Fitting an antibody Fv to a DUF4160 domain-containing protein

The surface the binder covers consists of a largely polar, charged helix, a strand near the N-terminus and neighbouring loops. It belongs to a DUF4160 domain-containing protein from Betaproteobacteria. Every structure and binding effect described here is computed, not measured.

Target: MGTLFRFGVWRIMIYTLDHPPAHVHVVGPNGRAKIALNCQNGRPLPIAAFGMDAVLLTKLVDAVAERQDSLCEAWRQLHGST

Starting Fv: VH: QVQLQQSGADLVRPGASVKLSCTASGFTYTSGAIHWVKQRPEQGLEWIGRIRLKSGETKYAPKFQDKATLTADTSSNTAYLQLSSLTSEDTAVYYCGRGTEFRSWGQGTTLTVSS VL: DIVMTQSQKLMSTSVGDRVSITCKASQIIDGILAWYQQKPGQSPKPLIYLVSIRVTGVPDRFTGSGSGTDFTLTINNVQSDDLADYFCLQNYGDRNTFGAGTKLELK

This is the structural model for those sequences.
Amino acid sequence: MGTLFRFGVWRIMIYTLDHPPAHVHVVGPNGRAKIALNCQNGRPLPIAAFGMDAVLLTKLVDAVAERQDSLCEAWRQLHGST
Amino acid sequence: QVQLQQSGADLVRPGASVKLSCTASGFTYTSGAIHWVKQRPEQGLEWIGRIRLKSGETKYAPKFQDKATLTADTSSNTAYLQLSSLTSEDTAVYYCGRGTEFRSWGQGTTLTVSS
Amino acid sequence: DIVMTQSQKLMSTSVGDRVSITCKASQIIDGILAWYQQKPGQSPKPLIYLVSIRVTGVPDRFTGSGSGTDFTLTINNVQSDDLADYFCLQNYGDRNTFGAGTKLELK
């Protein structure tokens, strides 16, 4: 699975070769992050982050949170379970 | 699952104000924002604005900045749309929706502005 | 604000046909586009998010595609139950905007 959407230069992605628990990869030219999806209820949680400050990471988590239900559906369609 | 219940149909006179309500149940942690949309048959769907229920933070479409006021009561999970200086152009069905993706929609409130 | 243009206001079709409804954004919206179905007297019903992700329970004959500024909702094997208005929504920008809608009707 490629890029689902972008936030500025950052690509929000779900990989085809991956496994639960459900998460997204955030990839940019100078950094990356891994954000766990909370598909039952709750805020997504950053697992790892590189090349970004706390303000940027919070904005990325917010962008994921606003679209978390759609990202969870994309994950389920690709991997079957979250 | 989030359900949105809107206030009933209303008939009002030009120049008056009206306050429409949208109550969320089953509401979860995430977005927490209620969006409002106006629909007239020939105009389609027009986004009015949104309010974040916890913070009260609002955002409006420019067309509605002087027409609409969004408020919320977090204790009852209710968002309100107040429309002022009503004209016949305000006759429409008004919907509320949950989150920026409109994953849940209220049933709609028909507002009729008639002299 | 980002303008969403649905150039086809009305489309006539027959049961079993394949129909494509288009939506064009006035700028790149980075894959943040949704599709809704609305029947008379009802609230809009979500079909697709993020260009191509079907909502659970939506038949797989509904598919979304596109990138950049050009997006398409395709309905394969049209059923009589699919006769409705269809709207796109962008929620990429600070303010949401909808397309004006495309009505799908029987020939």
């Amino acid at each position: 699975m490629g890029t689902l959407f972008r936030f500025g230069v950052w690509r929000i992605m779900i990989y085809t070769l991956d496994h639960p628990p459900a998460h997204v990869h955030v990839v940019g030219p100078n950094g990356r992050a891994k954000i766990a999806l909370n598909c039952q209820n709750g805020r997504p949680l950053p697992i790892a982050a590189f090349g970004m400050d706390a303000v940027l990471l919070t904005k990325l988590v917010d962008a994921v949170a606003e679209r978390q239900d759609s990202l969870c559906e994309a994950w389920r369609q690709l991997h079957g379970s979250t | 699952q989030v359900q949105l219940q809107q206030s009933g149909a209303d008939l009002v006179r030009p120049g008056a104000s009206v306050k429409l309500s949208c109550t969320a149940s089953g509401f979860t942690y995430t977005s927490g924002a209620i969006h409002w949309v106006k629909q007239r048959p020939e105009q389609g769907l027009e986004w009015i604005g949104r309010i974040r229920l916890k913070s009260g933070e609002t955002k409006y479409a420019p067309k509605f900045q002087d027409k609409a006021t969004l408020t919320a009561d977090t204790s009852s999970n209710t968002a309100y749309l107040q429309l002022s200086s009503l004209t016949s152009e305000d006759t429409a069905v008004y919907y509320c929706g949950r989150g920026t993706e409109f994953r849940s929609w209220g049933q709609g409130t028909t507002l009729t502005v008639s002299s | 604000d980002i303008v969403m243009t649905q150039s086809q206001k009305l489309m006539s079709t027959s049961v079993g046909d394949r129909v494509s409804i288009t939506c064009k954004a006035s700028q790149i919206i980075d894959g943040i586009l949704a599709w809704y179905q609305q029947k008379p007297g009802q609230s809009p019903k979500p079909l697709i998010y993020l260009v191509s992700i079907r909502v659970t329970g939506v038949p797989d004959r509904f598919t979304g595609s596109g990138s950049g500024t050009d997006f398409t909702l395709t309905i394969n094997n049209v059923q009589s139950d699919d006769l409705a208005d269809y709207f796109c929504l962008q929620n990429y920008g600070d303010r949401n905007t909808f397309g004006a809608g495309t009505k799908l009707e029987l020939k």

Heavy-chain residues carry the prefix H:, light-chain residues L:, and target residues none. Numbering is sequential along each chain, not by an antibody scheme. Initially the heavy chain meets the helix from Glu66 to Glu73, while the light chain spans the helix and the strand at Phe5 and Arg6. Each candidate is built on, and compared with, the best design so far, called the incumbent.

1. What follows from changing L:Asp30 to Glu, L:Tyr49 to Asp and L:Thr56 to Lys? The old residues pair backbones with Arg6, rest on Ser70 and hydrogen-bond to Glu73, respectively. Prediction: this candidate ranks lower. L:Asp49 hydrogen-bonds to Ser70, but the backbone pairing goes and L:Lys56 only grazes Glu73. The lost bonds may outweigh the new one.

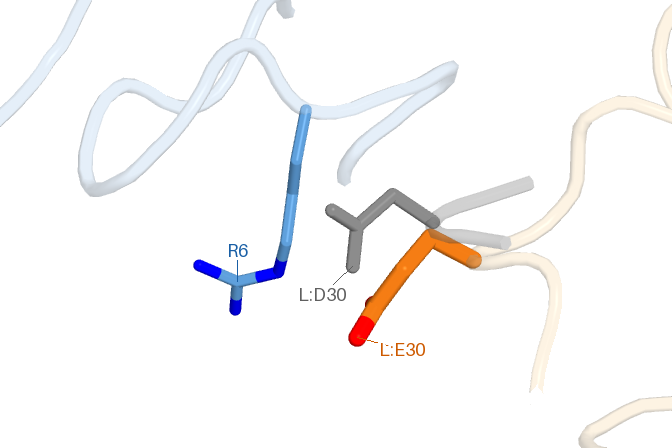
L:Asp30 to Glu beside Arg6, with the old side chain gray, the new one orange and the target blue. Each close-up shows one of several predicted models, with close polar atoms joined by dashes; some don't hold up in repeat predictions, and the text doesn't count them.

2. How does the Fv fare with H:Tyr29 to Val and L:Ile32 to Val? The tyrosine brushes Asn41 and Gly42; the isoleucine lies against Phe5 and Arg67. Prediction: the ranking is about level, and the incumbent stays. H:Val29 has no lasting contact, while L:Val32 keeps both partners, suggesting that a smaller aliphatic group suffices there.

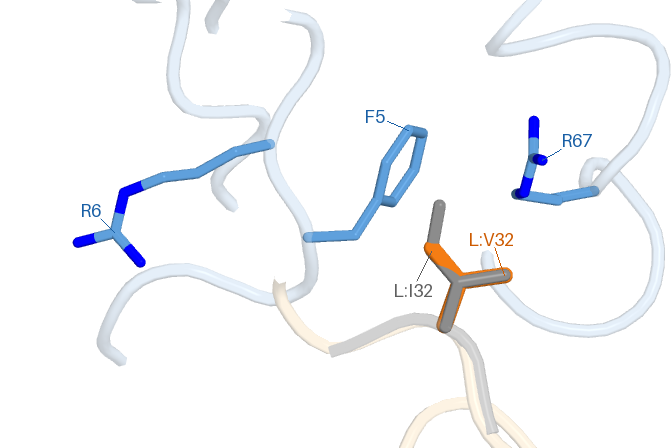
L:Ile32 to Val with Phe5, Arg6 and Arg67.

3. What does H:Glu101 to Asn do alone? This CDR-H3 glutamate leans on Arg67 and hydrogen-bonds to Ser70. Prediction: it comes out far behind. The complex cannot be modelled with confidence, so the new contacts are unknown. Losing a negative charge near Arg67 is a plausible cause.

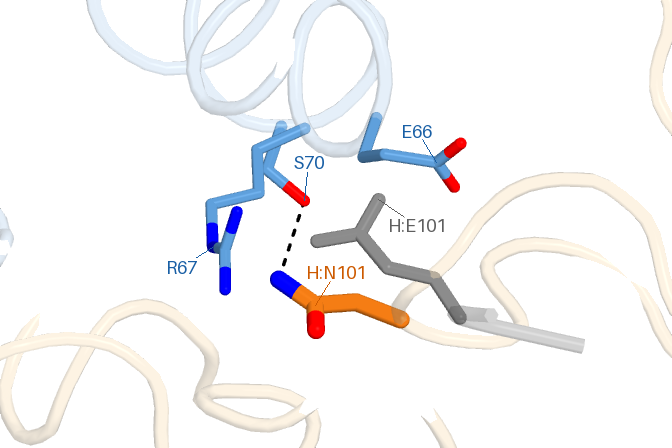
H:Glu101 to Asn with Glu66, Arg67 and Ser70.

4. What about H:Tyr29 to Gly with L:Tyr49 to Ile? The first ring skims Asn41 and Gly42, and the second, in the framework, sits on Ser70. Prediction: the pair is expected to bind worse. H:Gly29 makes no stable contact and L:Ile49 still meets Ser70. A looser loop or the loss of the framework ring could be responsible.

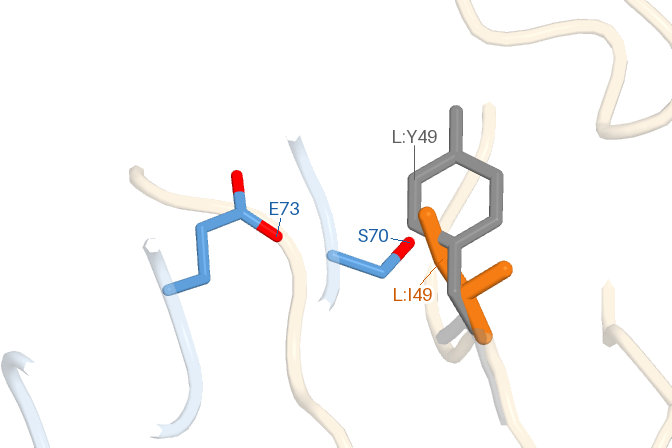
L:Tyr49 to Ile with Ser70 and Glu73.

5. Where do H:Ala33 to Ser, H:Glu101 to Asp and L:Ile32 to Leu place the design? The alanine has no regular partner, the glutamate touches Arg67 and Ser70, and the isoleucine Phe5 and Arg67. Prediction: it comes out ahead and becomes the incumbent. H:Ser33, H:His35 and the H:Thr100 backbone all gain hydrogen bonds to Glu66, and L:Leu32 keeps its predecessor's contacts. H:Asp101 bonds to Ser70 and the backbone of Asp69 and Ser70, despite Asp69's like charge. The richer network probably helps, though no single replacement can take the credit.

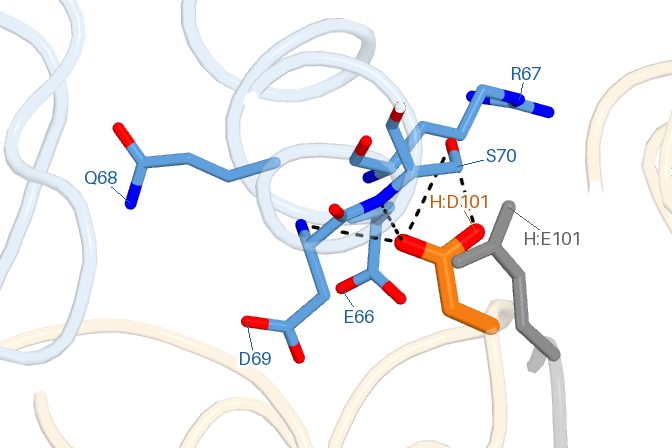
H:Glu101 to Asp beside the stretch from Glu66 to Ser70.

6. What comes of H:Arg98 to Lys, L:Arg54 to Ile and L:Thr56 to His? H:Arg98 forms a salt bridge with Asp69, L:Arg54 lightly touches Glu73 and Gln77, and L:Thr56 bonds twice to Glu73. Prediction: little changes in rank, so none is kept. The salt bridge goes, while L:Ile54 and L:His56 make backbone hydrogen bonds to Gln77 and Glu73. Such bonds need no particular side chain, which may explain the tolerance.

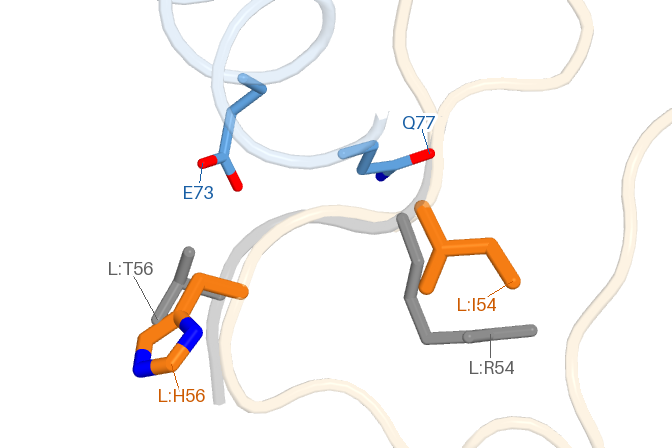
L:Thr56 to His and L:Arg54 to Ile with Glu73 and Gln77.

7. How does L:Leu32 to Phe compare? The leucine nestles against Phe5 and Arg67. Prediction: the candidate ranks far lower. The ring touches the same two residues, so the contacts alone give no explanation. A site that accepts Val, Ile and Leu may be too tight for a rigid aromatic group.

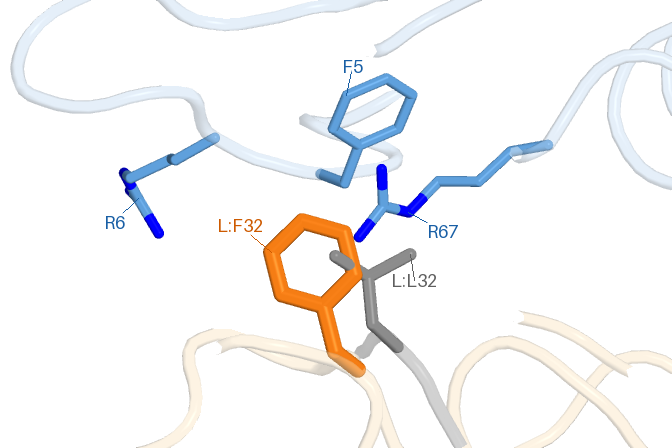
L:Leu32 to Phe with Phe5, Arg6 and Arg67.

8. What is the effect of H:Ser55 to Thr, H:Arg103 to Tyr and L:Asn91 to Ser? The serine has no steady partner, the arginine lies on Asp69, and the asparagine makes a backbone hydrogen bond to Arg67. Prediction: computed binding is essentially unchanged, and the incumbent remains. H:Thr55 stays free, L:Ser91 keeps the bond, and H:Tyr103 adds Ser70. Two hydrogen bonds to Glu66 disappear, perhaps offsetting that gain.

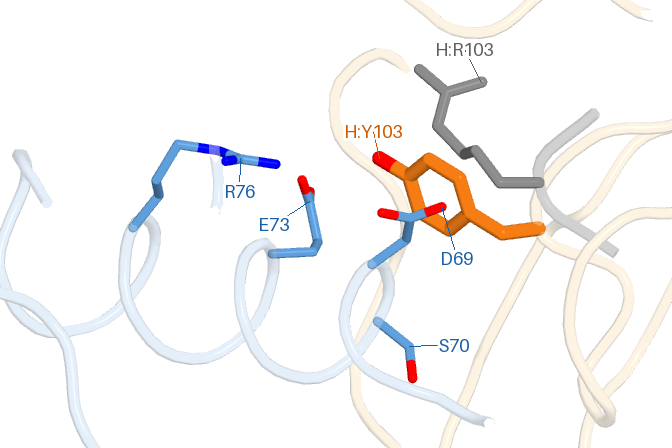
H:Arg103 to Tyr with Asp69, Ser70, Glu73 and Arg76.

9. What happens with H:Arg103 to Leu and L:Asp30 to Tyr? The old side chains rest on Asp69 and Arg6, respectively. Prediction: modelled binding is improved, and both are carried forward. H:Leu103 spreads over Asp69, Ser70 and Glu73, L:Tyr30 pairs backbones with Arg6, and L:Tyr49 gains a hydrogen bond to Glu73. Closer packing on the helix may contribute, since even charged residues offer nonpolar carbons to lean on.

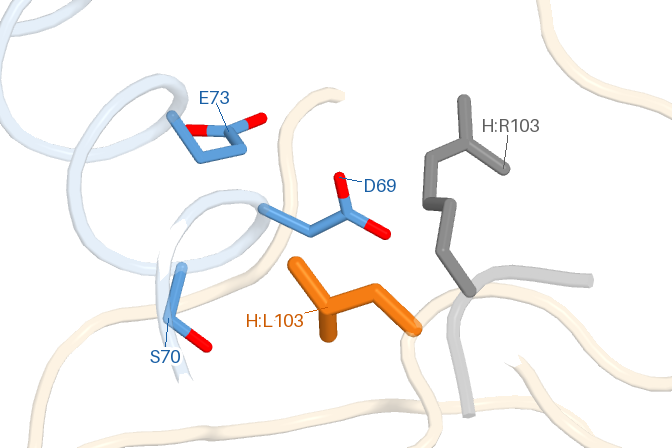
H:Arg103 to Leu with Asp69, Ser70 and Glu73.

10. How much does H:Phe27 to Tyr matter? The phenylalanine touches Gln40 in a target loop. Prediction: it ranks about the same and is not adopted. The ring shifts to Asn41, which also gains a bond from H:Arg98, while H:Ser31 loses its bond to Gly42. This looks like an even trade.

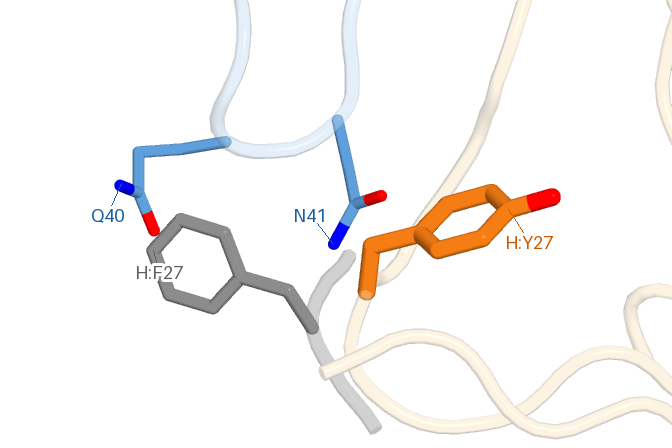
H:Phe27 to Tyr with Gln40 and Asn41.

11. What results from H:Thr100 to Arg, L:Gly31 to Asp and L:Leu50 to Pro? The threonine pairs backbones with Glu66 and presses on Glu66 and Arg67; the glycine grazes Leu4 and Phe5, which the leucine covers. Prediction: the set is expected to impair binding. L:Asp31 bonds to the Arg6 backbone, but L:Tyr30 no longer does. L:Pro50 loses Leu4, and H:Arg52 its salt bridge to Glu66. H:Arg100 brings a long, positive side chain close to Arg67, one of several possible costs.

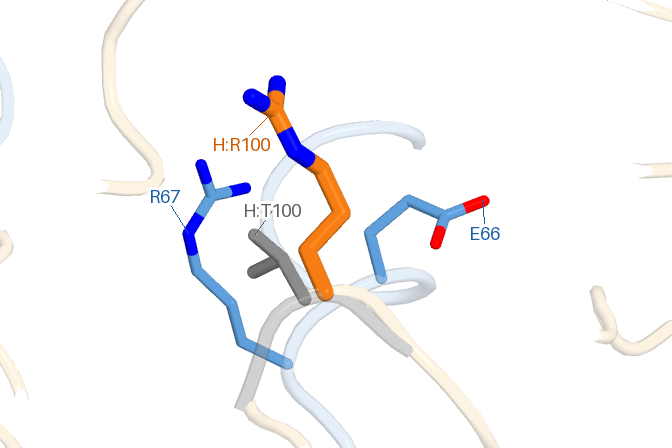
H:Thr100 to Arg with Glu66 and Arg67.

12. And H:Thr100 to Gln with L:Gly31 to Ile? Again the threonine contacts Glu66 and Arg67, and the glycine hardly reaches Leu4 and Phe5. Prediction: this candidate falls far behind. H:Gln100 holds Glu66 but not Arg67, and L:Ile31 meets Leu4. Elsewhere, H:Leu103 and L:Tyr49 let go of Glu73, and the backbone pairing with Arg6 breaks. Added bulk at either site may displace the Fv.

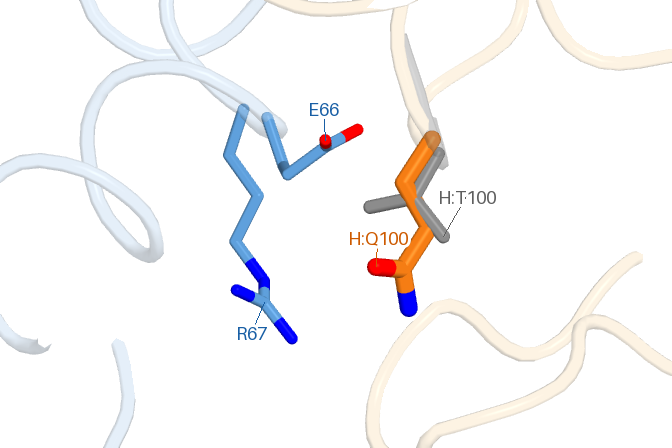
H:Thr100 to Gln with Glu66 and Arg67.

13. How do H:Thr28 to Gln, H:Gly32 to Ala and L:Asn91 to Ile play out? The threonine lies against Asn41, the glycine has no consistent contact, and the asparagine makes its backbone bond to Arg67. Prediction: the design is expected to bind much worse. H:Gln28 only skims Asn41, H:Ala32 finds no partner, and L:Ile91 keeps the bond. The salt bridge to Glu66 and two contacts with Glu73 vanish, hinting at a shifted fit whose source is unclear.

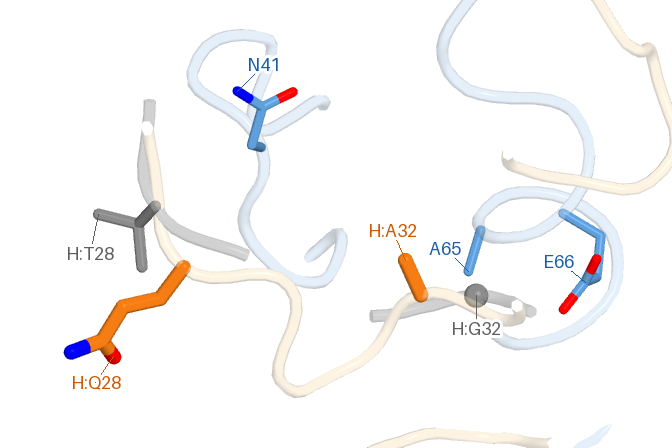
H:Thr28 to Gln and H:Gly32 to Ala with Asn41, Ala65 and Glu66.

14. What about H:Thr100 to Ser alone? The threonine sits against Glu66 and Arg67, its backbone paired with that of Glu66. Prediction: this ranks higher, giving a new incumbent. H:Ser100 keeps the pairing and adds hydrogen bonds to Glu66, and H:Asp101 settles on Arg67. The gain comes even though H:Arg52 loses its salt bridge to Glu66 and H:Leu103 leaves Glu73. Dropping a methyl group probably lets the loop sit more snugly, consistent with the setbacks of candidates carrying Arg or Gln here.

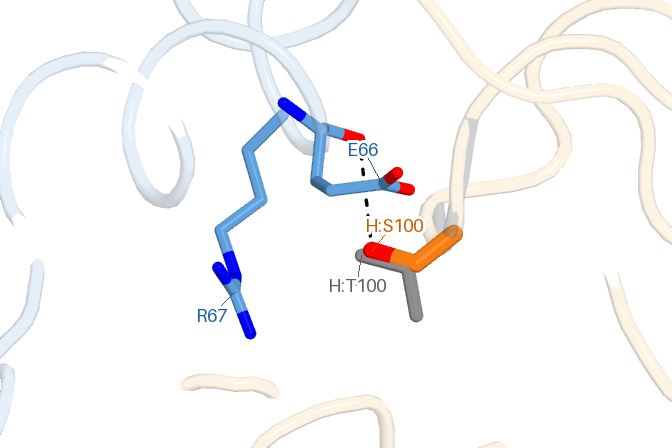
H:Thr100 to Ser with Glu66 and Arg67.

15. Where does L:Gly31 to Lys land? The glycine makes only glancing contact with Leu4 and Phe5. Prediction: it roughly ties, leaving the incumbent in place. L:Lys31 lies along Leu4 and pairs backbones with it, but H:Asp101 slips off Arg67 and H:Leu103 off Ser70. Gains on the strand seem to cancel losses on the helix, and glycine appears dispensable here.

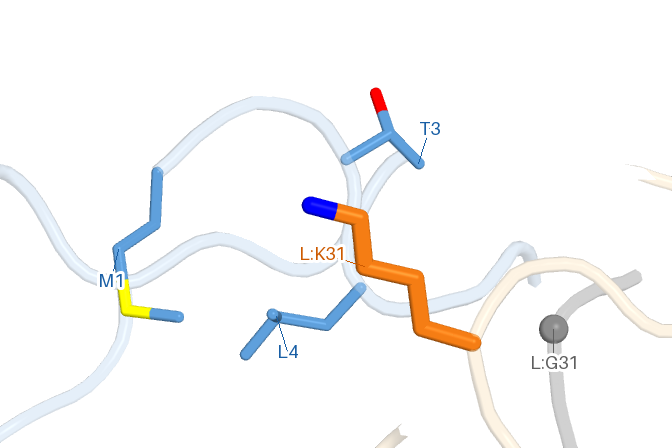
L:Gly31 to Lys with Met1, Thr3 and Leu4.

16. What follows L:Tyr30 to Phe, L:Tyr49 to Trp and L:Ile53 to Thr? L:Tyr30 holds Arg6, while L:Tyr49 covers Ser70, Glu73 and Ala74 and hydrogen-bonds to the Ala74 backbone. L:Ile53 brushes Met1, Leu4, Ala74 and Gln77. Prediction: computed binding is greatly reduced. L:Phe30 touches Arg6 without backbone pairing, and L:Thr53 meets Glu73 and Ala74. L:Trp49 trades Ala74 for Asp69 and loses the hydrogen bond. The larger ring may fit poorly, although its effect is not isolated.

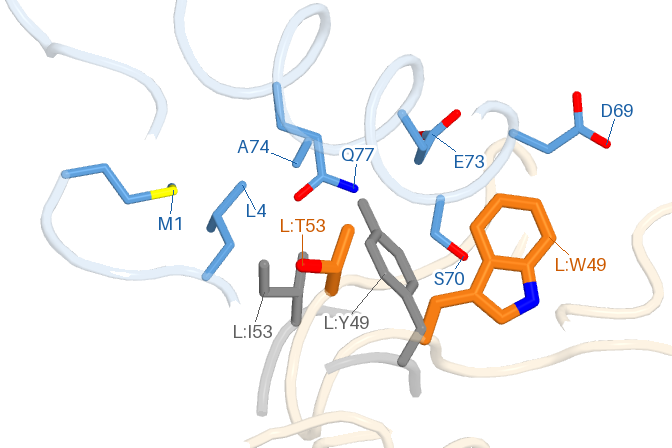
L:Tyr49 to Trp and L:Ile53 to Thr with Leu4, Asp69, Ser70, Glu73 and Ala74.

17. What if H:Leu103 to Arg restores the starting residue? The leucine rests on Asp69 and Ser70. Prediction: the reversal comes out behind. H:Arg103 touches Asp69 and hydrogen-bonds to Ser70 but forms no salt bridge, and H:Asp101 loses its packing on Ser70. This single replacement suggests that compact, nonpolar cover suits the spot better than a long cation, despite the nearby acids.

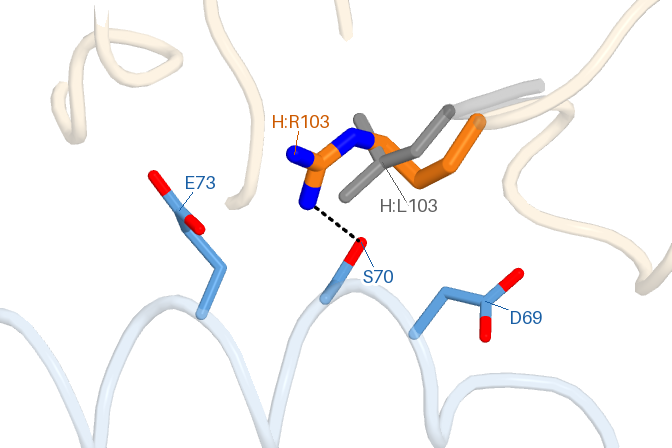
H:Leu103 to Arg with Asp69, Ser70 and Glu73.

18. What does L:Tyr30 to Glu change? The tyrosine lies against Arg6, with their backbones hydrogen-bonded. Prediction: there is no clear difference in rank, and the tyrosine stays. L:Glu30 preserves both interactions, so the ring seems unnecessary. This also suggests that candidate 1's setback owes more to its other replacements.

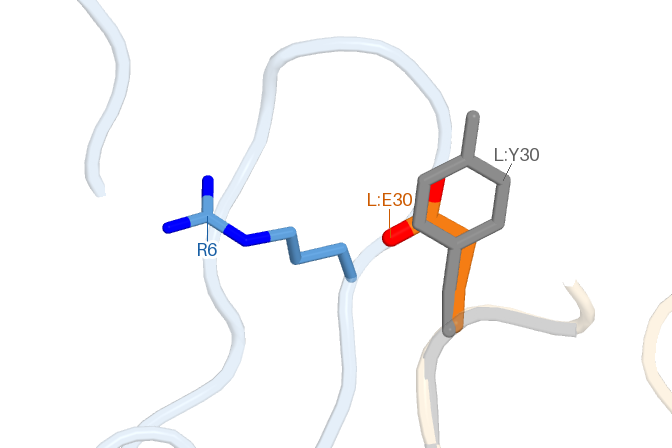
L:Tyr30 to Glu with Arg6.

The best design overall is candidate 14, predicted to bind far better than the start, with a confidently modelled interface. It carries H:Ala33 to Ser, H:Thr100 to Ser, H:Glu101 to Asp, H:Arg103 to Leu, L:Asp30 to Tyr and L:Ile32 to Leu.

Final Fv: VH: QVQLQQSGADLVRPGASVKLSCTASGFTYTSGSIHWVKQRPEQGLEWIGRIRLKSGETKYAPKFQDKATLTADTSSNTAYLQLSSLTSEDTAVYYCGRGSDFLSWGQGTTLTVSS VL: DIVMTQSQKLMSTSVGDRVSITCKASQIIYGLLAWYQQKPGQSPKPLIYLVSIRVTGVPDRFTGSGSGTDFTLTINNVQSDDLADYFCLQNYGDRNTFGAGTKLELK

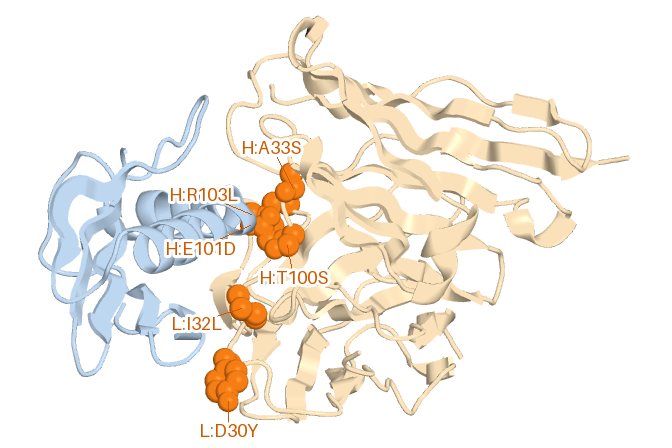
The whole final complex, with the target pale blue, the binder pale orange and side chains that differ from the start as orange spheres.

What does this target want from a binder? Along the helix, the predictions favor a small hydroxyl-bearing residue at H:100, which joins H:Ser33 and H:His35 in hydrogen-bonding to Glu66. They favor an acid at H:101, beside Arg67 and Ser70, and leucine over arginine at H:103. Tyrosine at L:49 covers the helix from Ser70 to Ala74, and every candidate replacing it ranks lower, though always with other changes.

Toward the strand, the predictions favor a modest aliphatic side chain at L:32, against Phe5 and Arg67, with L:Leu50 covering Leu4 and Phe5. At L:30, either Tyr or Glu can sustain the backbone pairing with Arg6.

The clearest things to avoid are Asn at H:101, Phe at L:32 and a return to Arg at H:103. Long side chains at H:100 are suspect too. Across this surface, the predictions favor close fit and hydrogen bonds over added bulk or extra salt bridges.